The target was a NIPSNAP domain-containing protein from Pseudomonadota. Its binding site combined a pocket lined with aromatic and aliphatic side chains, a neighboring stretch of helix and loop, and a strand rich in charged residues.

Target sequence: MMKQVIAATLLMGLALPAAAQEREPGKPVAVHFVKFKPGSLDRISEIESKYFDPAAEKVGIRPIIIRMASGDWDRQYIFPMKSMGDLDYTTTPENKAWLAEVDKLAGAPGSAQKLLAEWGGAIVRDKHDFGFSDQK

The binder was a 120-residue nanobody that began as: QVQLQESGGGLVQAGGSLRLSCAASGSVFSFNAVGWYRQAPGKQRELVAHSRLIRPPYYADSVKGRFTISRDNAKNTVYLQMNSLKPEDTAVYYCNAKYRLFLAEALDYWGQGTQVTVSS

Computed backbone of the complex, before any changes:
């Protein structure tokens, strides 16, 4: 992956290889906290369960969706990423594959954009974060 | 809804400096790509600078070394510091922000633009 890692050797008190002993960051994730309009959660859940979630599974992505029991948010979404660098792109192959699968599940091209407009239009406020999950 | 407002344009002599600002409602600048584009009369809009979250910023070759993009997340504001300005930098400058929904591609939001005029 990164060649500069090979050059960085730090003492661990025992014999090398230091590169094999370097701590890896956990799995990179994007996090989205959302508060939806009152009365929208049943429809949001329907869109997710019928279209968004099965499409994500088909393309090999398994978001963690937390239905919040307290606090200021309704949902927390945790999206695994291949690398933190994915945040720098407007579109990734995974984004395109997911959109295409949503279209297929909904039966027509352009359906994904309509469902996204409905899903996103229900957002009252939100927050995006990112980090590393300790799980692999 | 995300709204973007540019400011800081104006008339400046060649060799001078300006600092453009783009203020946004919400948290758009904290977690998404933000860019500056420009459009001179009779020309197509072109990317000038693009803030990236992980990698260093991108700059068009024509402005590299002279322009610096930065952001202040506490103010939801992105800046374009423009130094050593040339008459060919004359254009309307637009702020653009990208916002992601679920696993979709990022959506584009645009400001109204601010005029920069560089005199000889």
């Amino acid at each position: 992956m990164m060649k500069q890692v090979i050059a960085a050797t730090l003492l661990m008190g025992l014999a090398l290889p230091a590169a094999a002993q370097e701590r890896e960051p956990g799995k990179p994730v994007a996090v989205h906290f959302v508060k939806f309009k009152p009365g929208s959660l049943d429809r949001i859940s329907e869109i997710e369960s019928k279209y968004f979630d099965p499409a994500a599974e088909k393309v090999g992505i398994r978001p963690i969706i937390i239905r919040m029991a307290s606090g200021d948010w309704d949902r927390q979404y945790i999206f695994p990423m291949k690398s933190m660098g994915d945040l720098d792109y407007t579109t990734t192959p995974e984004n395109k594959a997911w959109l295409a699968e949503v279209d297929k599940l909904a039966g027509a091209p352009g359906s994904a954009q309509k469902l996204l407009a409905e899903w996103g239009g229900a957002i009252v406020r939100d927050k995006h974060d990112f980090g590393f999950s300790d799980q692999k | 809804q995300v709204q973007l407002q540019e400011s800081g344009g104006g008339l400046v002599q060649a060799g001078g400096s300006l600092r453009l600002s783009c203020a946004a409602s919400g948290s758009v600048f904290s977690f998404n790509a933000v860019g500056w584009y420009r459009q001179a009369p009779g020309k197509q809009r072109e990317l000038v600078a693009h803030s990236r979250l992980i990698r260093p910023p991108y700059y068009a070759d024509s402005v590299k070394g002279r322009f610096t993009i930065s952001r202040d997340n506490a103010k939801n504001t992105v800046y374009l510091q423009m130094n050593s300005l040339k008459p060919e930098d004359t254009a309307v400058y637009y702020c653009n922000a990208k916002y992601r929904l679920f696993l979709a591609e990022a959506l584009d939001y645009w400001g109204q633009g601010t005029q920069v005029t560089v005199s000889s």

All structures and binding outcomes here were computed rather than measured. Residues are numbered sequentially along each chain, without an antibody numbering scheme. Each round added mutations to the baseline, the best design up to that point.

In the starting model, the binder's CDR3 loop placed F102 and L103 in the pocket. CDR2 gathered around target D88, while F31 of CDR1 lay against the strand.

In round 1, grafting F31L + F102L onto the baseline loosened its predicted grip on the target. Binder F31 had rested on target H128, D129 and F130, and binder F102 had sat among the pocket's F52, Y77, F79, W98 and W119. Leucine is hydrophobic but lacks a flat ring, so either site may have lost packing. The variant could not be placed reliably, leaving its new contacts unknown.

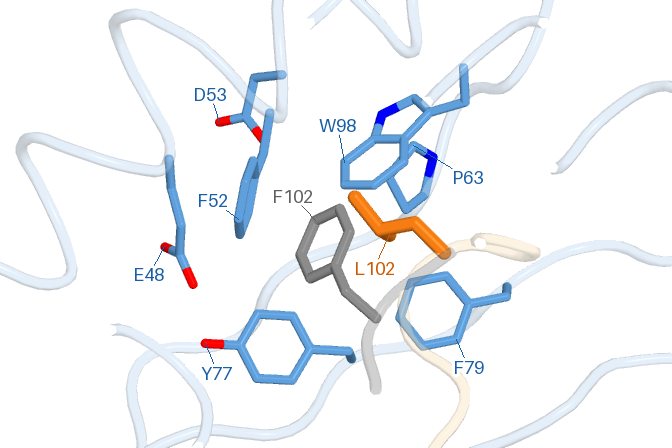
F102→L, with the old side chain in gray, the new one in orange, and target residues including F52, Y77, F79 and W98 in blue. In every panel, a dashed line is a polar contact in that particular model; some don't hold up in repeat predictions, and the text doesn't count them.

In round 2, L101→I + F102→I was predicted to be unfavorable for binding. Binder L101 had lain against target W119 and G120. Isoleucine branches close to the backbone, and two in a row may have fitted poorly where a leucine and a ring had been, though no dependable pose emerged to check this.

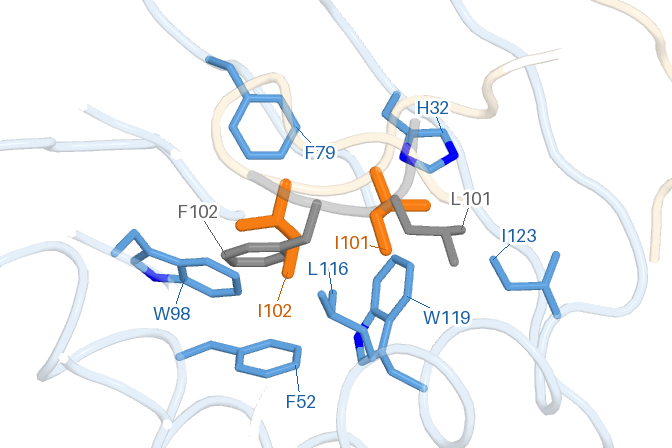
L101→I and F102→I near target F52, F79, W98 and W119.

In round 3, given I54→L + L101→K, predicted binding dropped sharply. Binder I54 had touched target M84 and D88. The variant's placement was uncertain, but burying a charged lysine beside target W119 could plausibly be costly. The altered shape at binder position 54 may also have contributed.

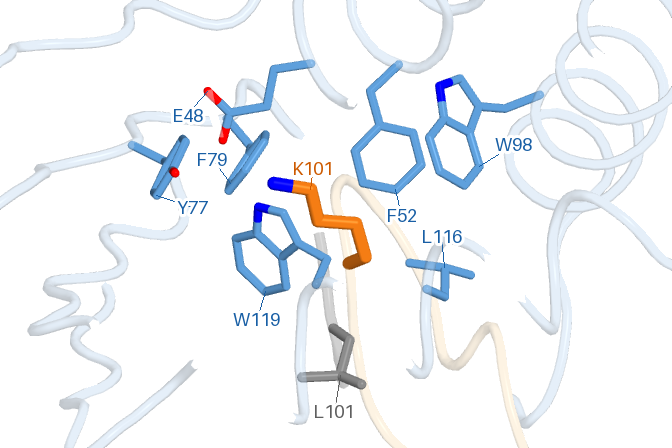
L101→K with target F52, W98, L116 and W119.

Against the baseline, round 4's I54→D + Y99→N variant lost on predicted affinity. Binder Y99 had hydrogen-bonded to target D126 and leaned on H128, a reach that asparagine might not match. Aspartate at binder position 54 could also have repelled target D88. With no trustworthy pose, both ideas rested on the old contacts.

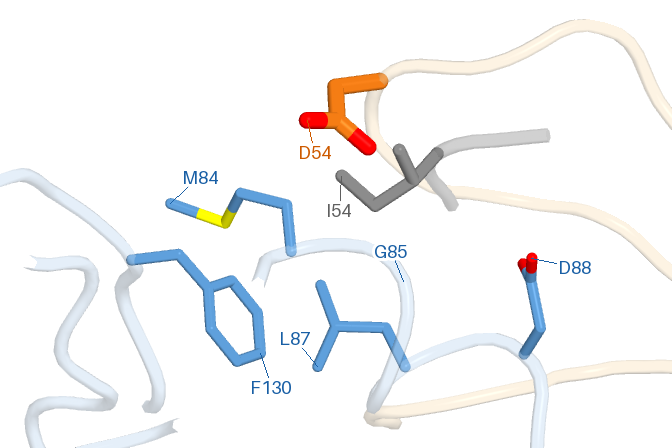
I54→D beside target M84, L87 and D88.

In round 5, adding Y99→V + F102→M weakened the modelled hold on the target. Valine could not supply tyrosine's hydrogen bond to target D126, and flexible methionine may have been a poor substitute for a ring in the aromatic pocket. The new contacts were unresolved.

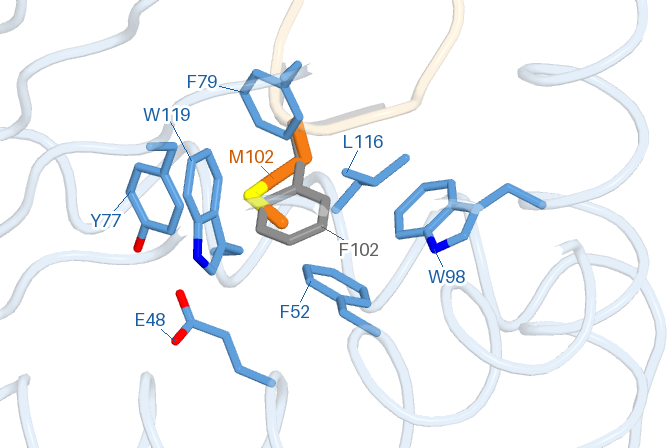
F102→M among target F52, Y77, F79, W98 and W119.

Round 6's F31→R + L103→V was computed to be unfavorable for binding. Binder L103 had reached target A56, I61, F79 and W98, so the shorter valine may have left a gap. Arginine might have paired with target D129, but the model gave no firm pose in which to look. The starting design remained the baseline.

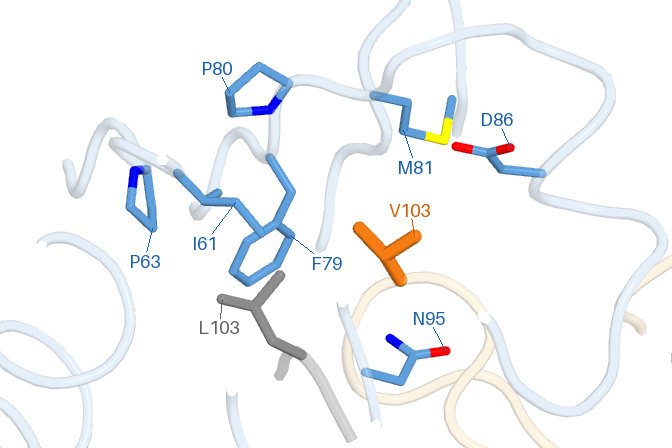
L103→V, laid onto the earlier design's pose, near target I61, P63, F79 and N95.

With V28→S + F29→L in round 7, predicted binding rose. Neither original residue had made steady contact with the target. Now binder S28 touched target K127 and formed a backbone-to-backbone hydrogen bond with D126, which also gained bonds from binder G26 and S27.

L29 still made no lasting contact. The pair may have helped CDR1 settle along the target strand, although neither mutation could be credited alone. Both were carried forward.

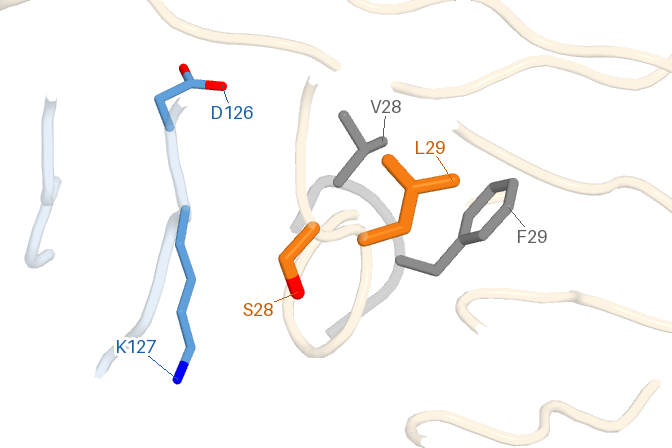
V28→S and F29→L by target D126 and K127, with the old binder laid onto the new pose.

In round 8, the R55→F + A104→S variant fell behind the new baseline on predicted affinity. Binder F55 lay against target G85 and D88 and made a backbone hydrogen bond to the latter, but arginine's salt bridge to D88 was gone. Binder S104 still touched target L116, now offering a polar group to a greasy neighbor. Either change could have hurt, as could the lost bond from binder E105 to target T91.

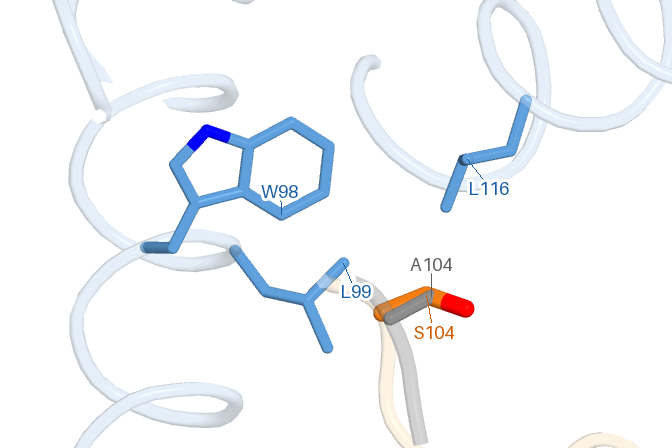
A104→S near target W98, L99 and L116.

In round 9, grafting on F102→Y + L103→F loosened the predicted grip. Binder Y102 kept its aromatic neighbors, while F103 lost target A56 and I61, and both now touched target P63. Farther away, binder G26 and S28 lost their backbone bonds to target D126. Enlarging both pocket residues may have shifted the binder enough to disturb CDR1.

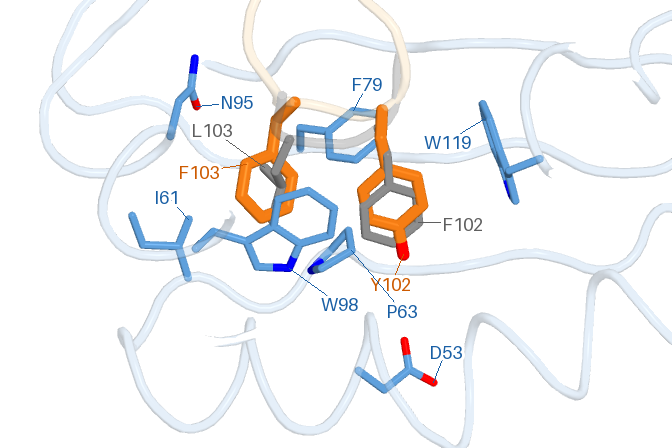
F102→Y and L103→F among target I61, P63, F79, W98 and W119.

In round 10, L103→F + E105→Y was unfavorable for modelled binding. Binder F103 kept target I61 and F79 but lost A56 and W98. Binder Y105 rested on target Y89 and T90, giving up glutamate's hydrogen bond to T91. CDR1's backbone bonds to target D126 disappeared too, and the new packing apparently did not compensate.

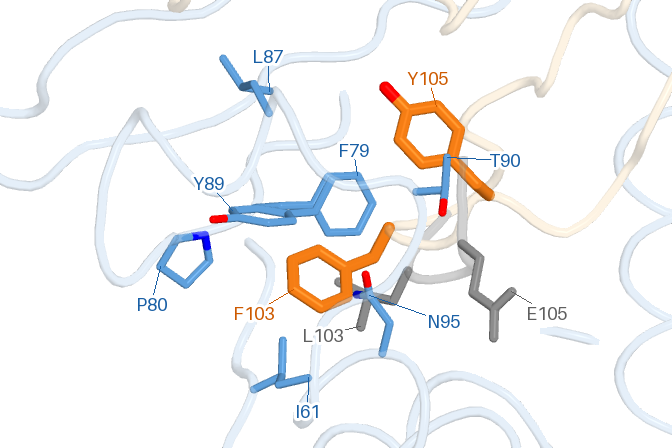
L103→F and E105→Y with target I61, F79, Y89, T90 and N95.

Given F102→Y + L107→F in round 11, computed binding dropped. Binder Y102 retained the pocket contacts and added a hydrogen bond to target D53. Binder position 107, previously without a steady partner, only grazed target Q113. Meanwhile CDR1 lost its backbone bonds to target D126 and its contact with D129, which may have outweighed the new bond.

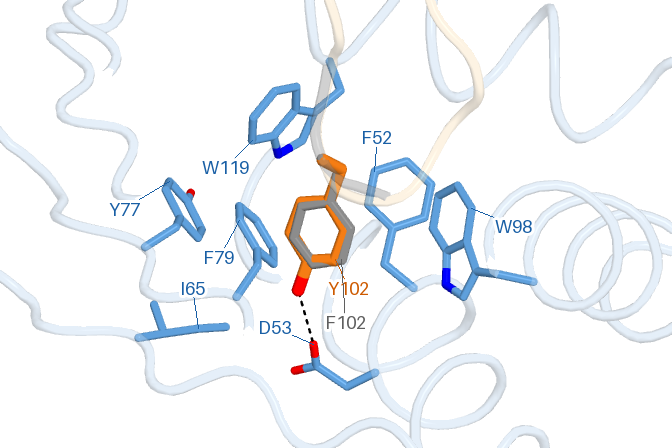
F102→Y with target F52, D53, Y77 and W119.

Round 12's Y58→K + E105→Y variant lost to the baseline on expected affinity. Neither residue at binder position 58 engaged the target steadily. Binder Y105 touched target T90 in place of T91, and CDR1's backbone bonds to target D126 were again missing. The resemblance to round 10 suggested that glutamate suited position 105 better, though tyrosine was never tested alone.

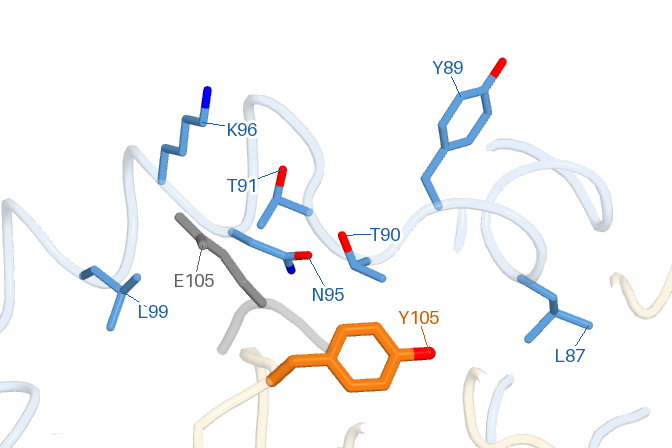
E105→Y near target Y89, T90, T91 and L99.

In round 13, adding L53→V + L103→F weakened the predicted hold. Binder V53 touched target L87 and F130, just as leucine had. Binder F103 kept all of its predecessor's partners and added target P63. The contacts did not explain this loss.

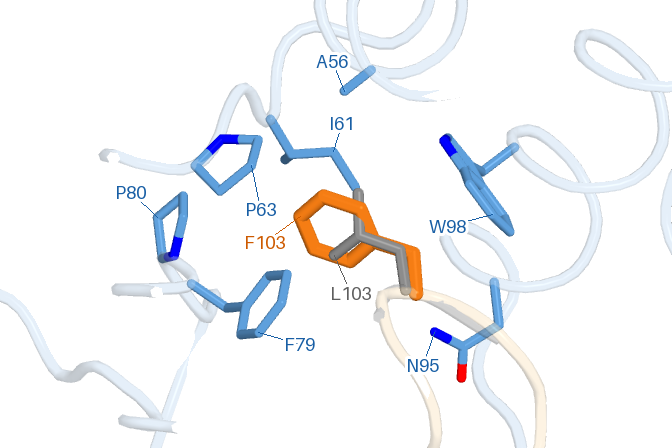
L103→F among target A56, I61, P63, F79 and W98.

In round 14, I54→E + F102→Y was roughly neutral for predicted binding, and the baseline stayed. Binder Y102 again bonded to target D53, while binder position 54 traded target M84 for F132. Some contacts appeared elsewhere, but binder G26 lost its bond to target D126, and binder F31 lost target D129 and F130. Gains and losses may have cancelled.

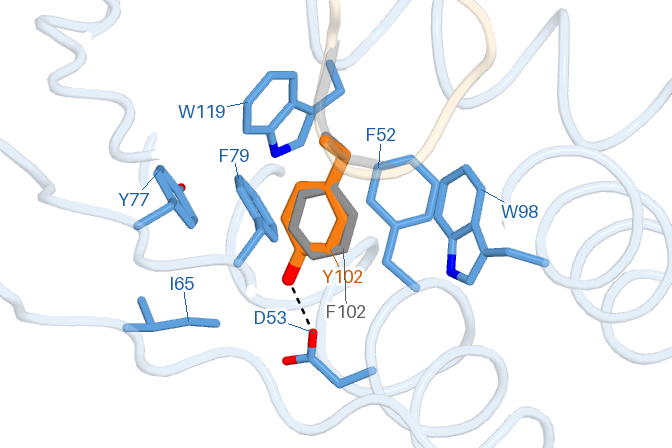
F102→Y beside target D53, I65, F79 and W98.

With S28→N + F31→I in round 15, predicted binding rose. Binder N28 gave up serine's backbone bond to target D126 but kept K127, and it now touched H128 and hydrogen-bonded to that residue's backbone. Asparagine's longer, amide-tipped side chain plausibly suited the exposed strand. Binder I31 covered target H128, D129 and F130 as phenylalanine had, so those contacts did not require a ring. Both mutations joined the baseline.

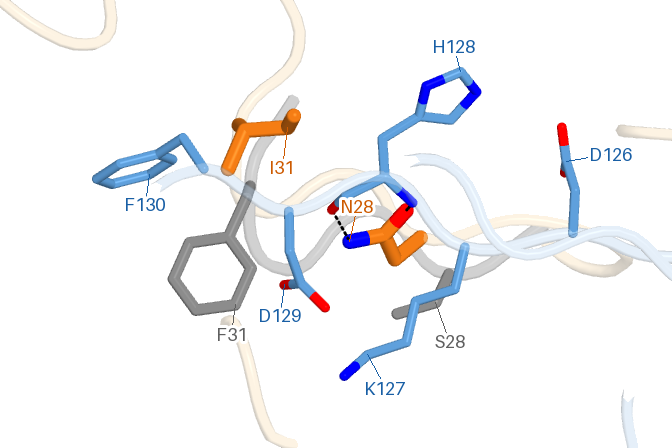
S28→N and F31→I along target D126, K127, H128, D129 and F130.

Against that baseline, round 16's L53→V + F102→Y variant won on predicted affinity. Binder V53 preserved the packing with target L87 and F130 and the backbone bond to D88. Binder Y102 lost target I65 but kept its aromatic neighbors and bonded to target D53, suggesting that its hydroxyl had found a polar partner in a largely greasy pocket.

Both mutations were kept. Each had also appeared in losing pairs, so the gain may have depended on their combination or on the remodelled CDR1.

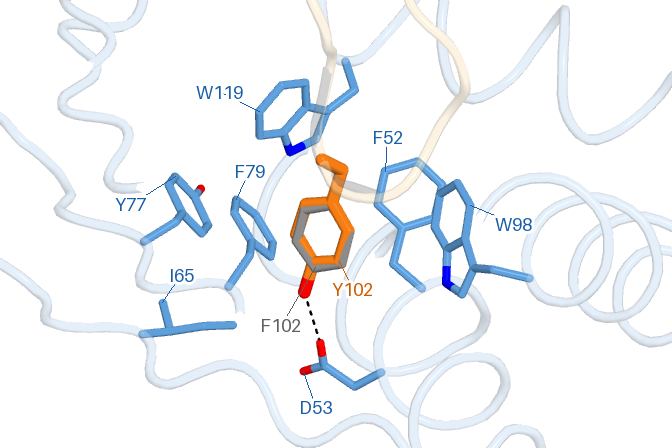
F102→Y among target F52, D53, Y77, F79, W98 and W119.

The round 16 design was the best overall, with far better predicted binding than the start and a confidently modelled interface. Relative to the start, it carried V28→N + F29→L + F31→I + L53→V + F102→Y.

Final sequence: QVQLQESGGGLVQAGGSLRLSCAASGSNLSINAVGWYRQAPGKQRELVAHSRVIRPPYYADSVKGRFTISRDNAKNTVYLQMNSLKPEDTAVYYCNAKYRLYLAEALDYWGQGTQVTVSS

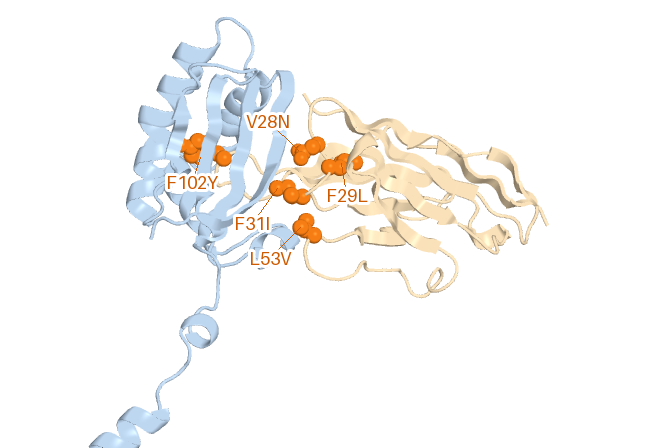
The whole final complex, with the target in pale blue, the binder in pale orange, and side chains that differ from the start as orange spheres.

Because mutations always came in pairs, the preferences of single positions remained inferences. In the pocket, the predictions favored an aromatic ring at binder position 102, with tyrosine able to reach target D53, and leucines on either side at 101 and 103. Along the target strand from D126 to F130, they favored a CDR1 lying close enough to bond with the backbone, with a small polar residue such as asparagine at 28, accompanied by leucine at 29 and a hydrophobic side chain at 31. Around target M84, L87 and D88, they favored aliphatic residues at binder positions 53 and 54 and a salt-bridging arginine at 55. The best design also kept binder Y99 against target H128 and binder E105 against target T91.

The predictions went against pairs that removed the ring at binder position 102, put valine or phenylalanine at 103, placed lysine at 101, or replaced Y99, R55 or E105. They also gave no net reward for a new bond in the pocket when CDR1 lost part of its hold on the strand. The favored binder engaged both at once.